# Editing a minibinder against Lactococcus D,D-heptose 1,7-bisphosphate phosphatase

The target is D,D-heptose 1,7-bisphosphate phosphatase from Lactococcus.

Target sequence: MRKAIFFDRDGTLNEFKLGDYIIQVEELVLLNGAARAVKKANAAGYLCIIVTNQGGVIHNRGLAYSDVERINERLVQLLNEEGGKIDGIYVCPHYPGYESCTCRKPKTGLINMAVSDFSISLNNSYIIGDSDSDVLAGKNAGLKTVGIGERIKTEADFCTYNVEEAVNYILKRESKCQKSV

Starting binder: MSDEAREIFRRNHDRARRLIAGVRAGRPPTPDERDEMFRIADNFDEFIFNFDGDERELAEELQAVVARLLAQ

Here is the predicted structure of the unmutated complex.
């Protein structure tokens, strides 16, 4: 079974657009250290998987599935230019309160799909995100949890300031555990 | 939270109250108002754990209104 790091997109890998959706590829700006974080995770043998809520897709006339795909392709391109590889992207198109949704974080549907597709070991895997929905999705799925930034109110296994420091924590902790055995 | 983020949330809270009031008064939202309600509901959900009791109650109320609109 494979080990993975699940990443939130907005506010974790790219800059968050306050109060609105990222609709144009020109709006996508990588956060400092995001590409280094992904590259470090790759080098340590982690699958790197994006799980993102994109609630504007179904019910907002200004955001189509193809827009989300182009924005995600741009994100992957920017990461690749710095040597980071994304192994999978999972998108929930549902806004909150959508009755039949099983995938919008903090629900676990996106994580479960990736686990099935890649044969992921949950207890050897992590989620990193900048919101409580990410931490709760990880807890609900059985992942180890790393919260980043000031918005996290839920108790995560670890909290730090940015995605690069989150990956540094993961790699340091897992190296220490190997030495102890 | 930044001053900019607080101002955006305050504007969205005021707007949500007006949109909800219109629906409760029996006025169907326009297509633009519907898109706006969905966007605001999504934004509130992203920050729901950072809201106080009044803000959280408004967010939950907007989600309920939006859910009813979708069931139609």
């Amino acid at each position: 079974m494979r080990k993975a790091i699940f990443f939130d997109r907005d506010g974790t890998l790219n800059e968050f657009k306050l109060g609105d959706y990222i609709i144009q590829v020109e709006e996508l700006v990588l956060l400092n250290g995001a590409a280094r974080a992904v590259k470090k995770a790759n080098a340590a043998g982690y699958l790197c998987i994006i799980v993102t809520n994109q609630g504007g897709v179904i019910h907002n006339r200004g955001l189509a599935y193809s827009d989300v795909e182009r924005i995600n392709e741009r994100l992957v391109q920017l990461l690749n230019e710095e040597g980071g590889k994304i192994d999978g992207i999972y998108v929930c198109p549902h806004y909150p309160g959508y009755e039949s949704c099983t995938c919008r974080k903090p629900k676990t549907g996106l994580i479960n799909m990736a686990v099935s597709d890649f044969s992921i070991s949950l207890n050897n895997s992590y989620i990193i995100g900048d919101s409580d929905s990410d931490v709760l999705a990880g807890k609900n799925a059985g992942l180890k949890t790393v919260g980043i930034g000031e918005r996290i109110k839920t108790e995560a296994d670890f909290c730090t300031y940015n995605v690069e420091e989150a990956v540094n924590y993961i790699l340091k902790r897992e190296s220490k555990c190997q030495k102890s055995v | 939270m930044s001053d900019e983020a607080r101002e955006i949330f305050r504007r969205n809270h005021d707007r949500a109250r007006r949109l909800i009031a219109g629906v409760r008064a029996g006025r169907p939202p326009t297509p633009d108002e519907r898109d706006e309600m969905f966007r605001i509901a999504d934004n509130f959900d992203e920050f729901i754990f950072n809201f106080d009791g009044d803000e959280r109650e408004l967010a939950e109320e907007l989600q309920a209104v939006v859910a009813r609109l979708l069931a139609q």

All structures and binding outcomes here come from computation, and none has been measured.

## A5F and I8K

The first mutant puts A5F and I8K into the binder's first helix, where both original residues rest against target L18. Against the baseline, for now the starting design, it likely loses on binding.

F5 reaches target L18 and R151, and K8 stays on L18. Binder R39 gains a salt bridge to target D20, but binder E46 loses its hold on F16 and R151. The ring may crowd that area, or a charged lysine may be a poor neighbor for leucine. Neither edit is kept.

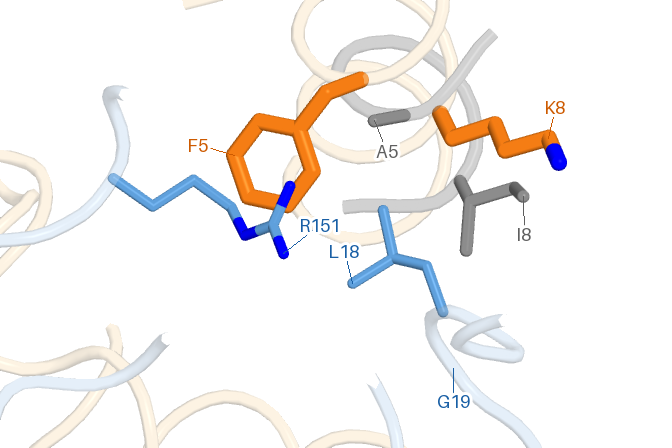
A5F and I8K near target L18, G19 and R151, with old side chains gray, new ones orange and target residues blue. Dashes in these pictures mark polar contacts in a single prediction; the discussion ignores those that don't recur across predictions.

## N50K and L70I

Binder N50, in helix 2, hydrogen-bonds to the backbone of target R151, while L70, in helix 3, lies against target H59 and Y95. With N50K and L70I, the predicted hold on the target is looser.

I70 keeps those neighbors and adds Y98. K50 gives up the hydrogen bond and lies along target R151 and K153. Putting a positive charge beside those basic residues is a plausible cause, though the edits are not tested separately.

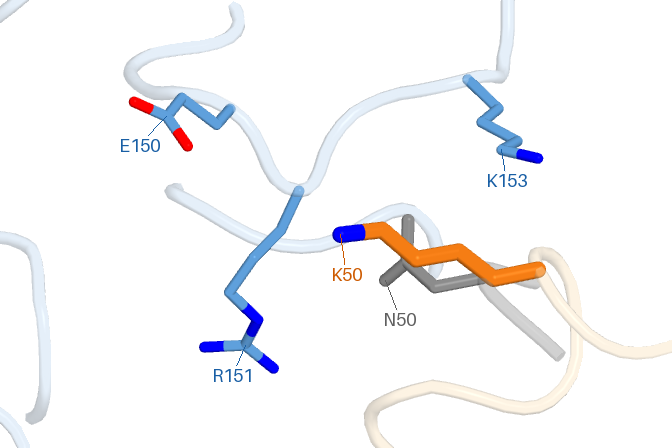
N50K beside target E150, R151 and K153.

## F49L and N50F

This mutant changes neighbors in helix 2: F49, which covers target D132 and L136, and N50, with its bond to the R151 backbone. For predicted binding, the pair is harmful.

L49 keeps D132 and gains a backbone hydrogen bond to K153, but no longer reaches L136. F50 trades its hydrogen bond for contact with R151, I152 and K153. Lost nonpolar contact at L136 could contribute, but either edit might be responsible.

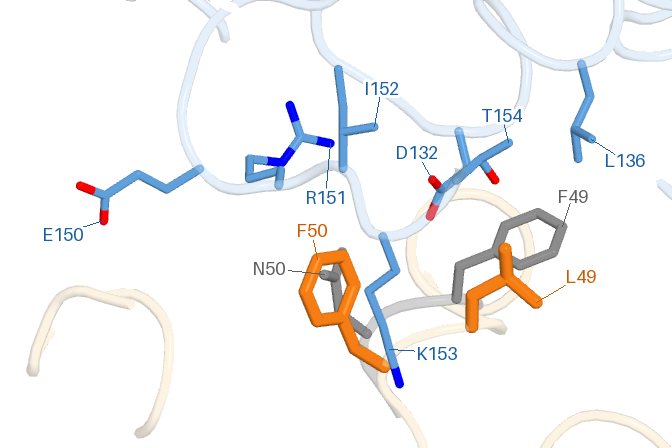
F49L and N50F among target D132, L136, R151, I152 and K153.

## A41N and F47A

In helix 2, binder A41 just grazes target P96, and F47 sits against target F16 and R151. As a result of A41N and F47A, predicted affinity decreases sharply.

The model cannot place this mutant reliably, so there are no new contacts to interpret. Removing the ring may leave a gap, and asparagine is also less helix-friendly than alanine.

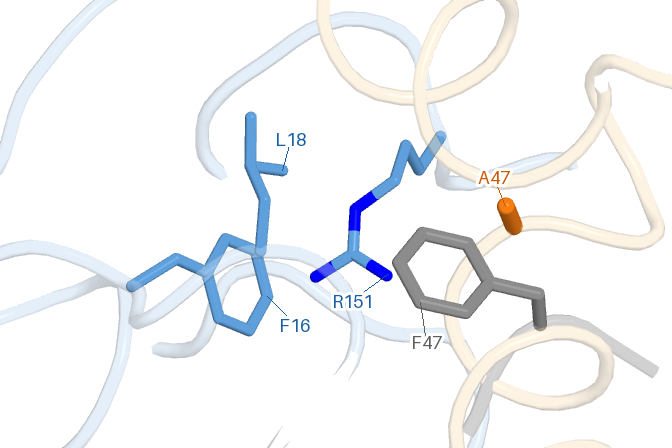
F47A near target F16, L18 and R151.

## L58E and Q63I

Both edits are in helix 3, where L58 has no consistent target partner and Q63 touches target P96. Against the baseline, this mutant likely ties on binding.

E58 stays clear of the target, and I63 only brushes Y95. Binder A41 picks up Y95, while E46 swaps F16 and R151 for S131. The edits could each be neutral or could cancel out. The starting design remains the baseline.

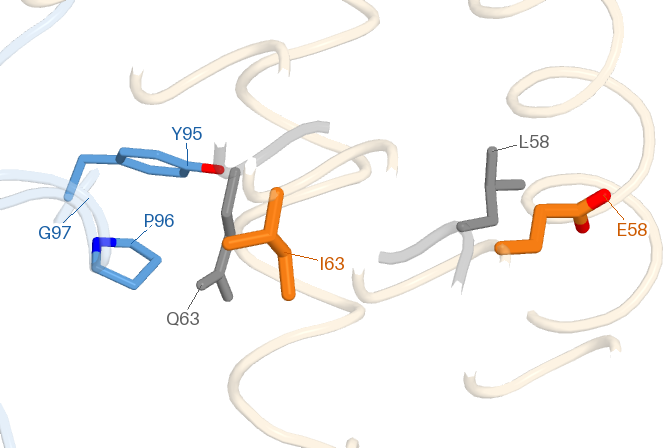
L58E and Q63I, with target Y95, P96 and G97.

## F47Y and L70A

F47Y adds a hydroxyl to the binder ring beside target F16 and R151, and L70A trims the side chain touching target H59 and Y95. The modelled effect is a tighter hold.

Y47 lies against R151, A70 retains Y95, and binder P31 gains a backbone hydrogen bond to target R61. Tyrosine may suit an arginine neighbor, or the smaller alanine may let the helices settle closer. Both edits enter the new baseline, and neither can claim the gain alone.

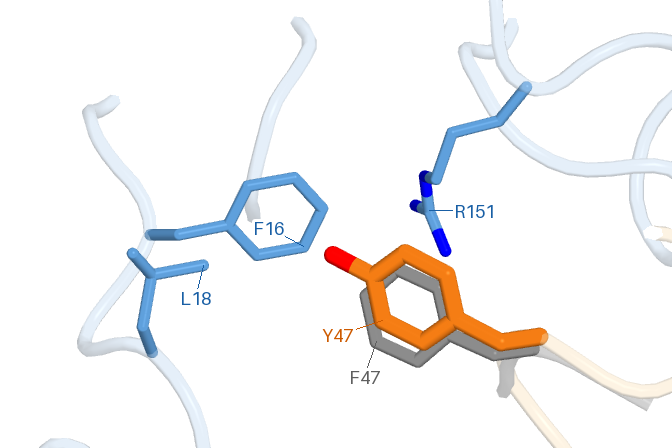
F47Y beside target F16, L18 and R151.

## F49L and N50H

Binder F49 now touches target D132, L136 and K153, while N50 bonds to the R151 backbone and touches K153. For predicted binding, F49L with N50H is inconsequential.

L49 again misses L136. H50 preserves the backbone bond and adds contact with R151, and binder Y47 hydrogen-bonds to R151 too. These gains may offset the smaller side chain, so losing L136 need not be decisive. The baseline stays.

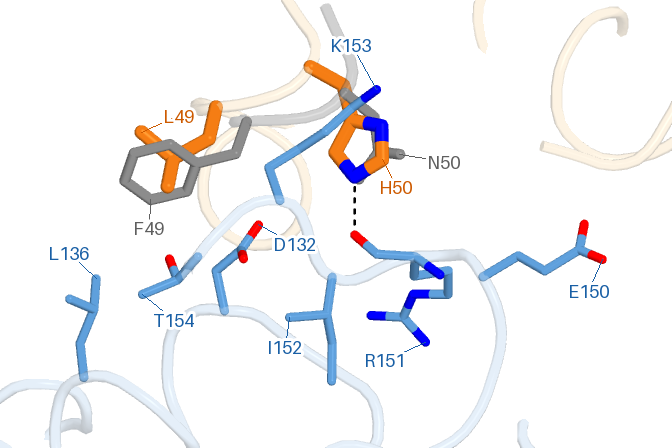
F49L and N50H among target D132, L136, R151 and K153.

## R10D

R10D reverses a charge in helix 1, at a binder position with no lasting target contact. Predicted affinity holds.

D10 finds no partner either, which probably explains the indifference. The baseline keeps R10.

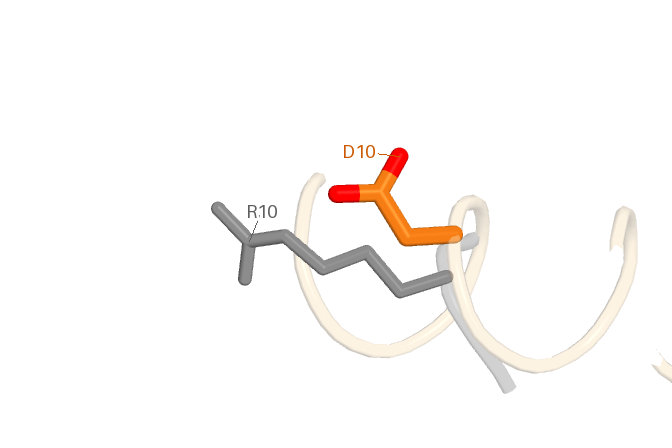
R10D, with no target residue near enough to show.

## D32K and Q63W

Binder D32, early in helix 2, forms a salt bridge with target R61, and Q63 rests on target P96. Against the baseline, D32K with Q63W likely loses on binding by a wide margin.

W63 still meets P96, but K32 disengages, and binder P31 loses its backbone bond to R61. Replacing attraction to the arginine with repulsion is the obvious suspect, although tryptophan's bulk could also hurt.

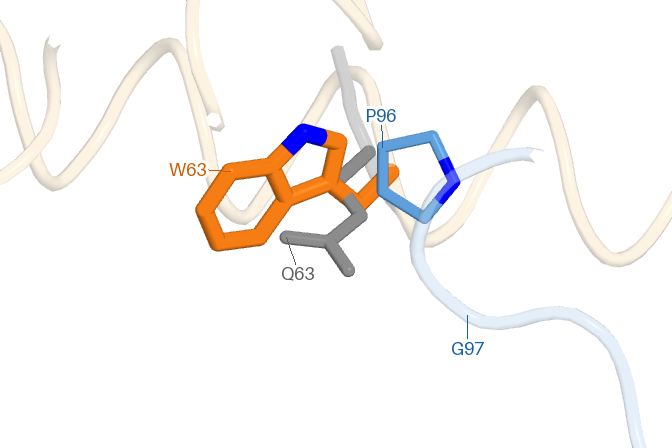
Q63W beside target P96 and G97.

## D42G and Y47F

Binder D42, in the middle of helix 2, hydrogen-bonds to target Y21, touches P96 and forms a salt bridge with R104. Binder Y47 leans on target R151. Changing them to glycine and phenylalanine makes the predicted hold much looser.

G42 hardly reaches its old partners, while F47 contacts F16, L18 and R151. New contacts elsewhere, including binder E4 pairing with R151, do not rescue the mutant. D42G is the likelier culprit, since it removes well-matched polar interactions and puts flexible glycine in a helix.

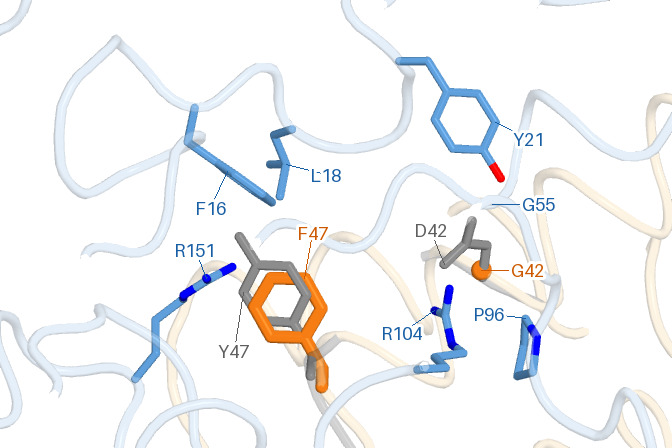
D42G and Y47F with target F16, L18, Y21, P96, R104 and R151.

## Q63I

Here Q63I is made alone, replacing the binder glutamine against target P96. For predicted binding, it is beneficial.

I63 stays on P96, and helix 1 gains contacts: binder S2 with target R151, E4 with F16 and E7 with L18. A branched nonpolar side chain plausibly fits the proline ring well. The earlier tie involved L58E and a different baseline, so the benefit may depend on context. Q63I is carried forward.

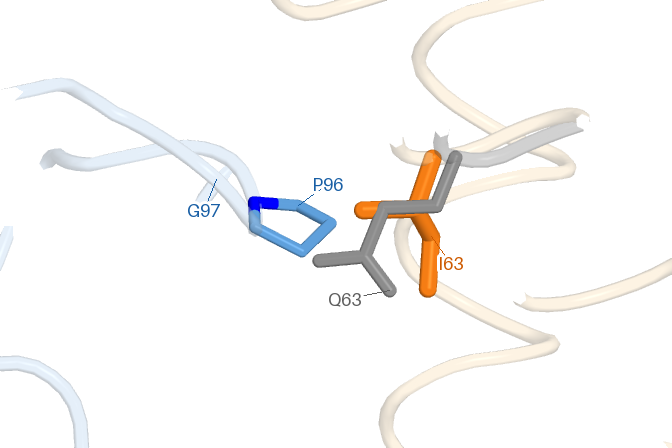
Q63I beside target P96 and G97.

## D32E, D45S, Y47A and V66S

Binder D32 pairs with target R61, and D45 pairs with R104 while touching P96. Binder Y47 contacts target L18 and R151, hydrogen-bonding to the latter, and V66 skims Y95. As a result of these four edits, predicted affinity drops steeply.

E32 keeps its salt bridge, but S45 retains only P96, and A47 and S66 lose touch with the target. Binder F38 also leaves Y95, and D42 leaves P96. Blame cannot be divided, though both mutants containing A47 fare very badly, suggesting that the ring matters.

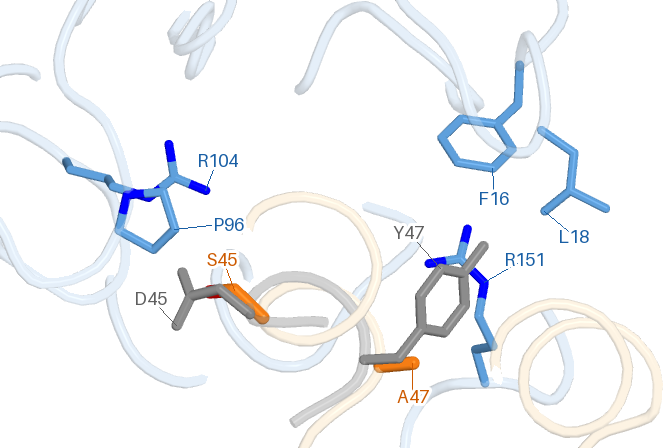
D45S and Y47A with target L18, P96, R104 and R151.

## E4S and P31S

Binder E4 touches target F16 and L18 and forms a salt bridge with R151, while P31 makes its backbone bond to target R61. Against the baseline, serine at both positions likely ties on binding.

Each serine keeps only faint contact, and binder S2 and F49 pick up target E150 and T154, respectively. The lost interactions seem dispensable or easily offset. Neither edit is adopted.

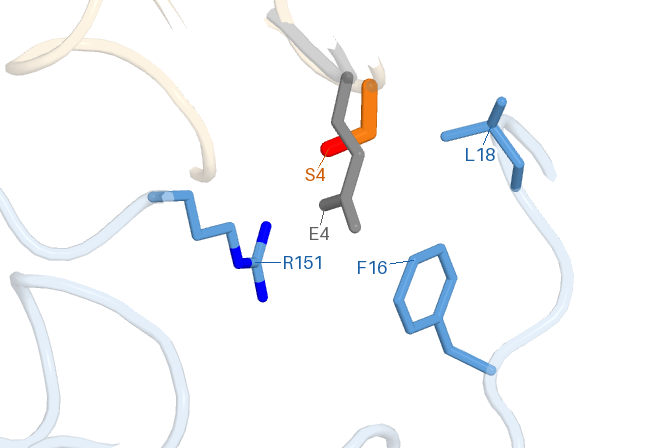
E4S near target F16, L18 and R151.

## P31Y and N50Y

This mutant places tyrosines near both ends of helix 2, replacing P31, bonded through its backbone to target R61, and N50, which engages target R151 and K153. The predicted hold is far looser.

Y31 lies against R61 without the bond. Y50 touches R151 and K153 and hydrogen-bonds to the backbone of E150, R151 and I152. Binder S2 loses R151, and F38 loses Y95. The contacts do not readily explain so large a drop, and extra hydrogen bonds evidently guarantee nothing.

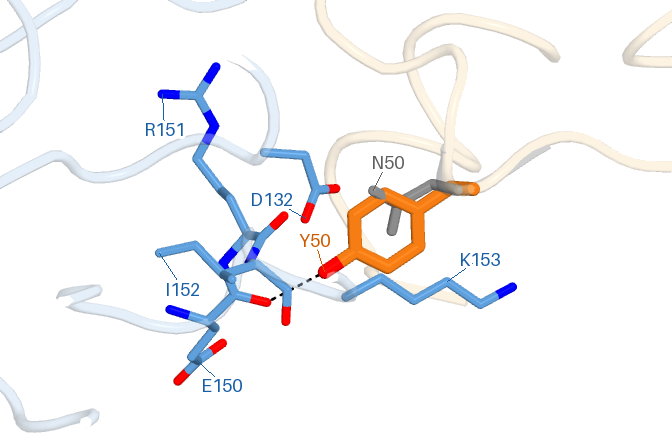
N50Y among target E150, R151, I152 and K153.

## D32E and I63L

These are conservative edits to binder D32, the partner of target R61, and I63, the neighbor of target P96. For predicted binding, they are harmful.

Both new residues keep those contacts, and binder E46 gains a hydrogen bond to S131, but binder A67 loses G97. Geometry may be the issue, since glutamate is longer than aspartate and leucine branches differently from isoleucine.

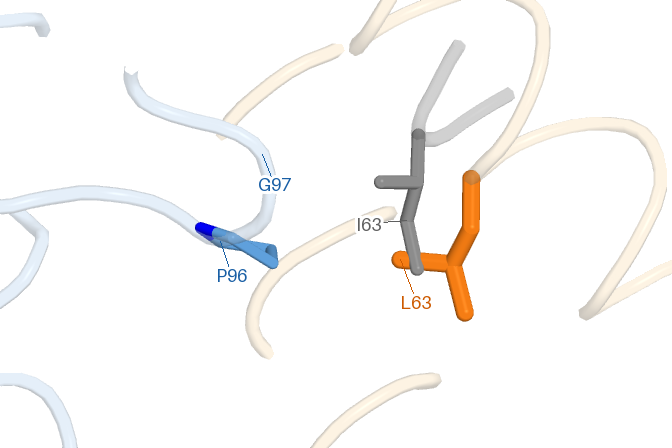
I63L beside target P96 and G97.

## A71R

Binder A71, near the end of helix 3, makes no regular contact with the target. With A71R, predicted affinity is essentially unchanged.

R71 only just reaches target E99. The charges are complementary, but such a glancing contact probably adds little. The baseline keeps alanine.

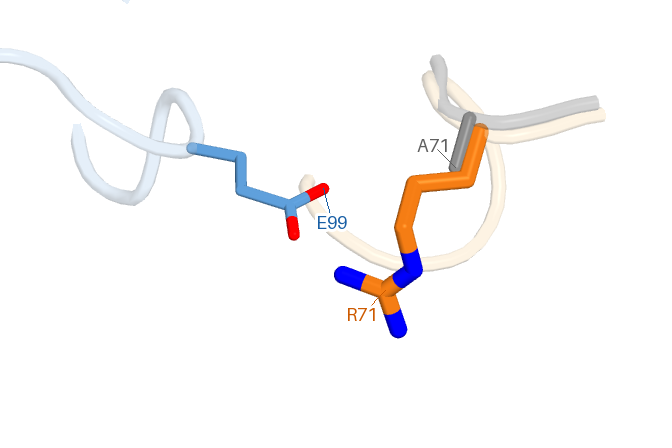
A71R near target E99.

## A5L, I8L, N50F and A71R

In the baseline, binder A5 and A71 have no stable target partners, I8 touches target L18, and N50 bonds to the R151 backbone and touches K153. Against that baseline, these four edits together likely win on binding.

L5 meets R151, L8 spans L18 and G19, and F50 lies along R151 and K153, with binder F49 also reaching K153. R71 again just brushes E99, while binder S2, E4 and E7 give up contacts.

The gain plausibly comes from nonpolar contact with L18 and the long side chains of R151 and K153. A71R is neutral alone, and the other edits are not isolated. N50F appears in an earlier losing mutant with F49L, so its value may depend on its neighbors. All four edits are kept.

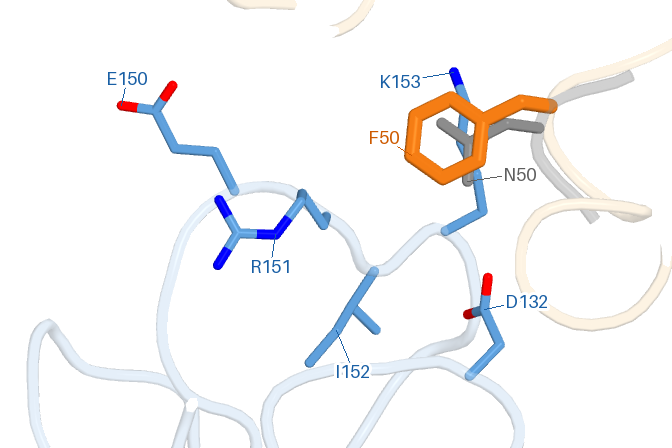
N50F among target D132, R151, I152 and K153.

## The resulting design

The best design carries A5L, I8L, F47Y, N50F, Q63I, L70A and A71R. It is predicted to bind far better than the start, with a confidently modelled interface.

Final binder: MSDELRELFRRNHDRARRLIAGVRAGRPPTPDERDEMFRIADNFDEYIFFFDGDERELAEELIAVVARLARQ

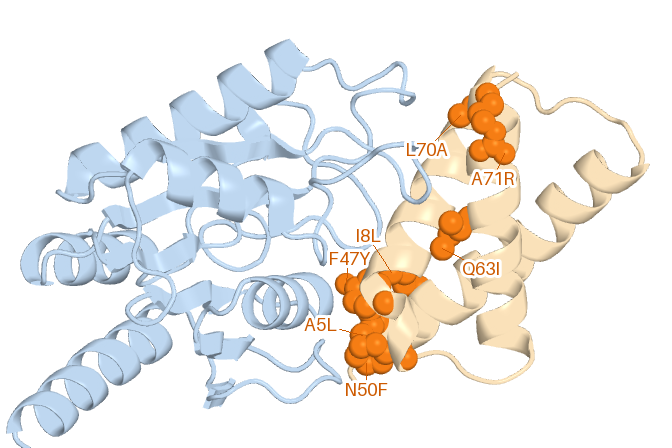
The whole final complex, with the target pale blue, the binder pale orange and side chains that differ from the start as orange spheres.

## What this target wants

The predictions favor an acidic face on helix 2. Binder D32 and D35 pair with target R61, D42 and D45 pair with R104, and D42 also hydrogen-bonds to Y21. Binder F38 against H59 and Y95, and R39 against D20 and Y21, complete this stretch, though D35, F38 and R39 are never varied.

Around it, they favor aromatic and nonpolar side chains: binder Y47 and F50 at target R151, F49 at D132 and L136, and L5 and L8 at R151 and L18. In helix 3, isoleucine at 63 against P96 is the only gain traced to a single edit, and alanine suffices at 70. Binder positions 10 and 71 tolerate the edits tried.

Most warnings come from combined edits and are therefore tentative. The predictions disfavor replacing the aspartates at 32, 42 and 45, even with glutamate at 32, and stripping the ring from 47. They also argue against lysine at 8 or 50, phenylalanine at 5, leucine or tryptophan at 63, and tyrosines at 31 and 50 together.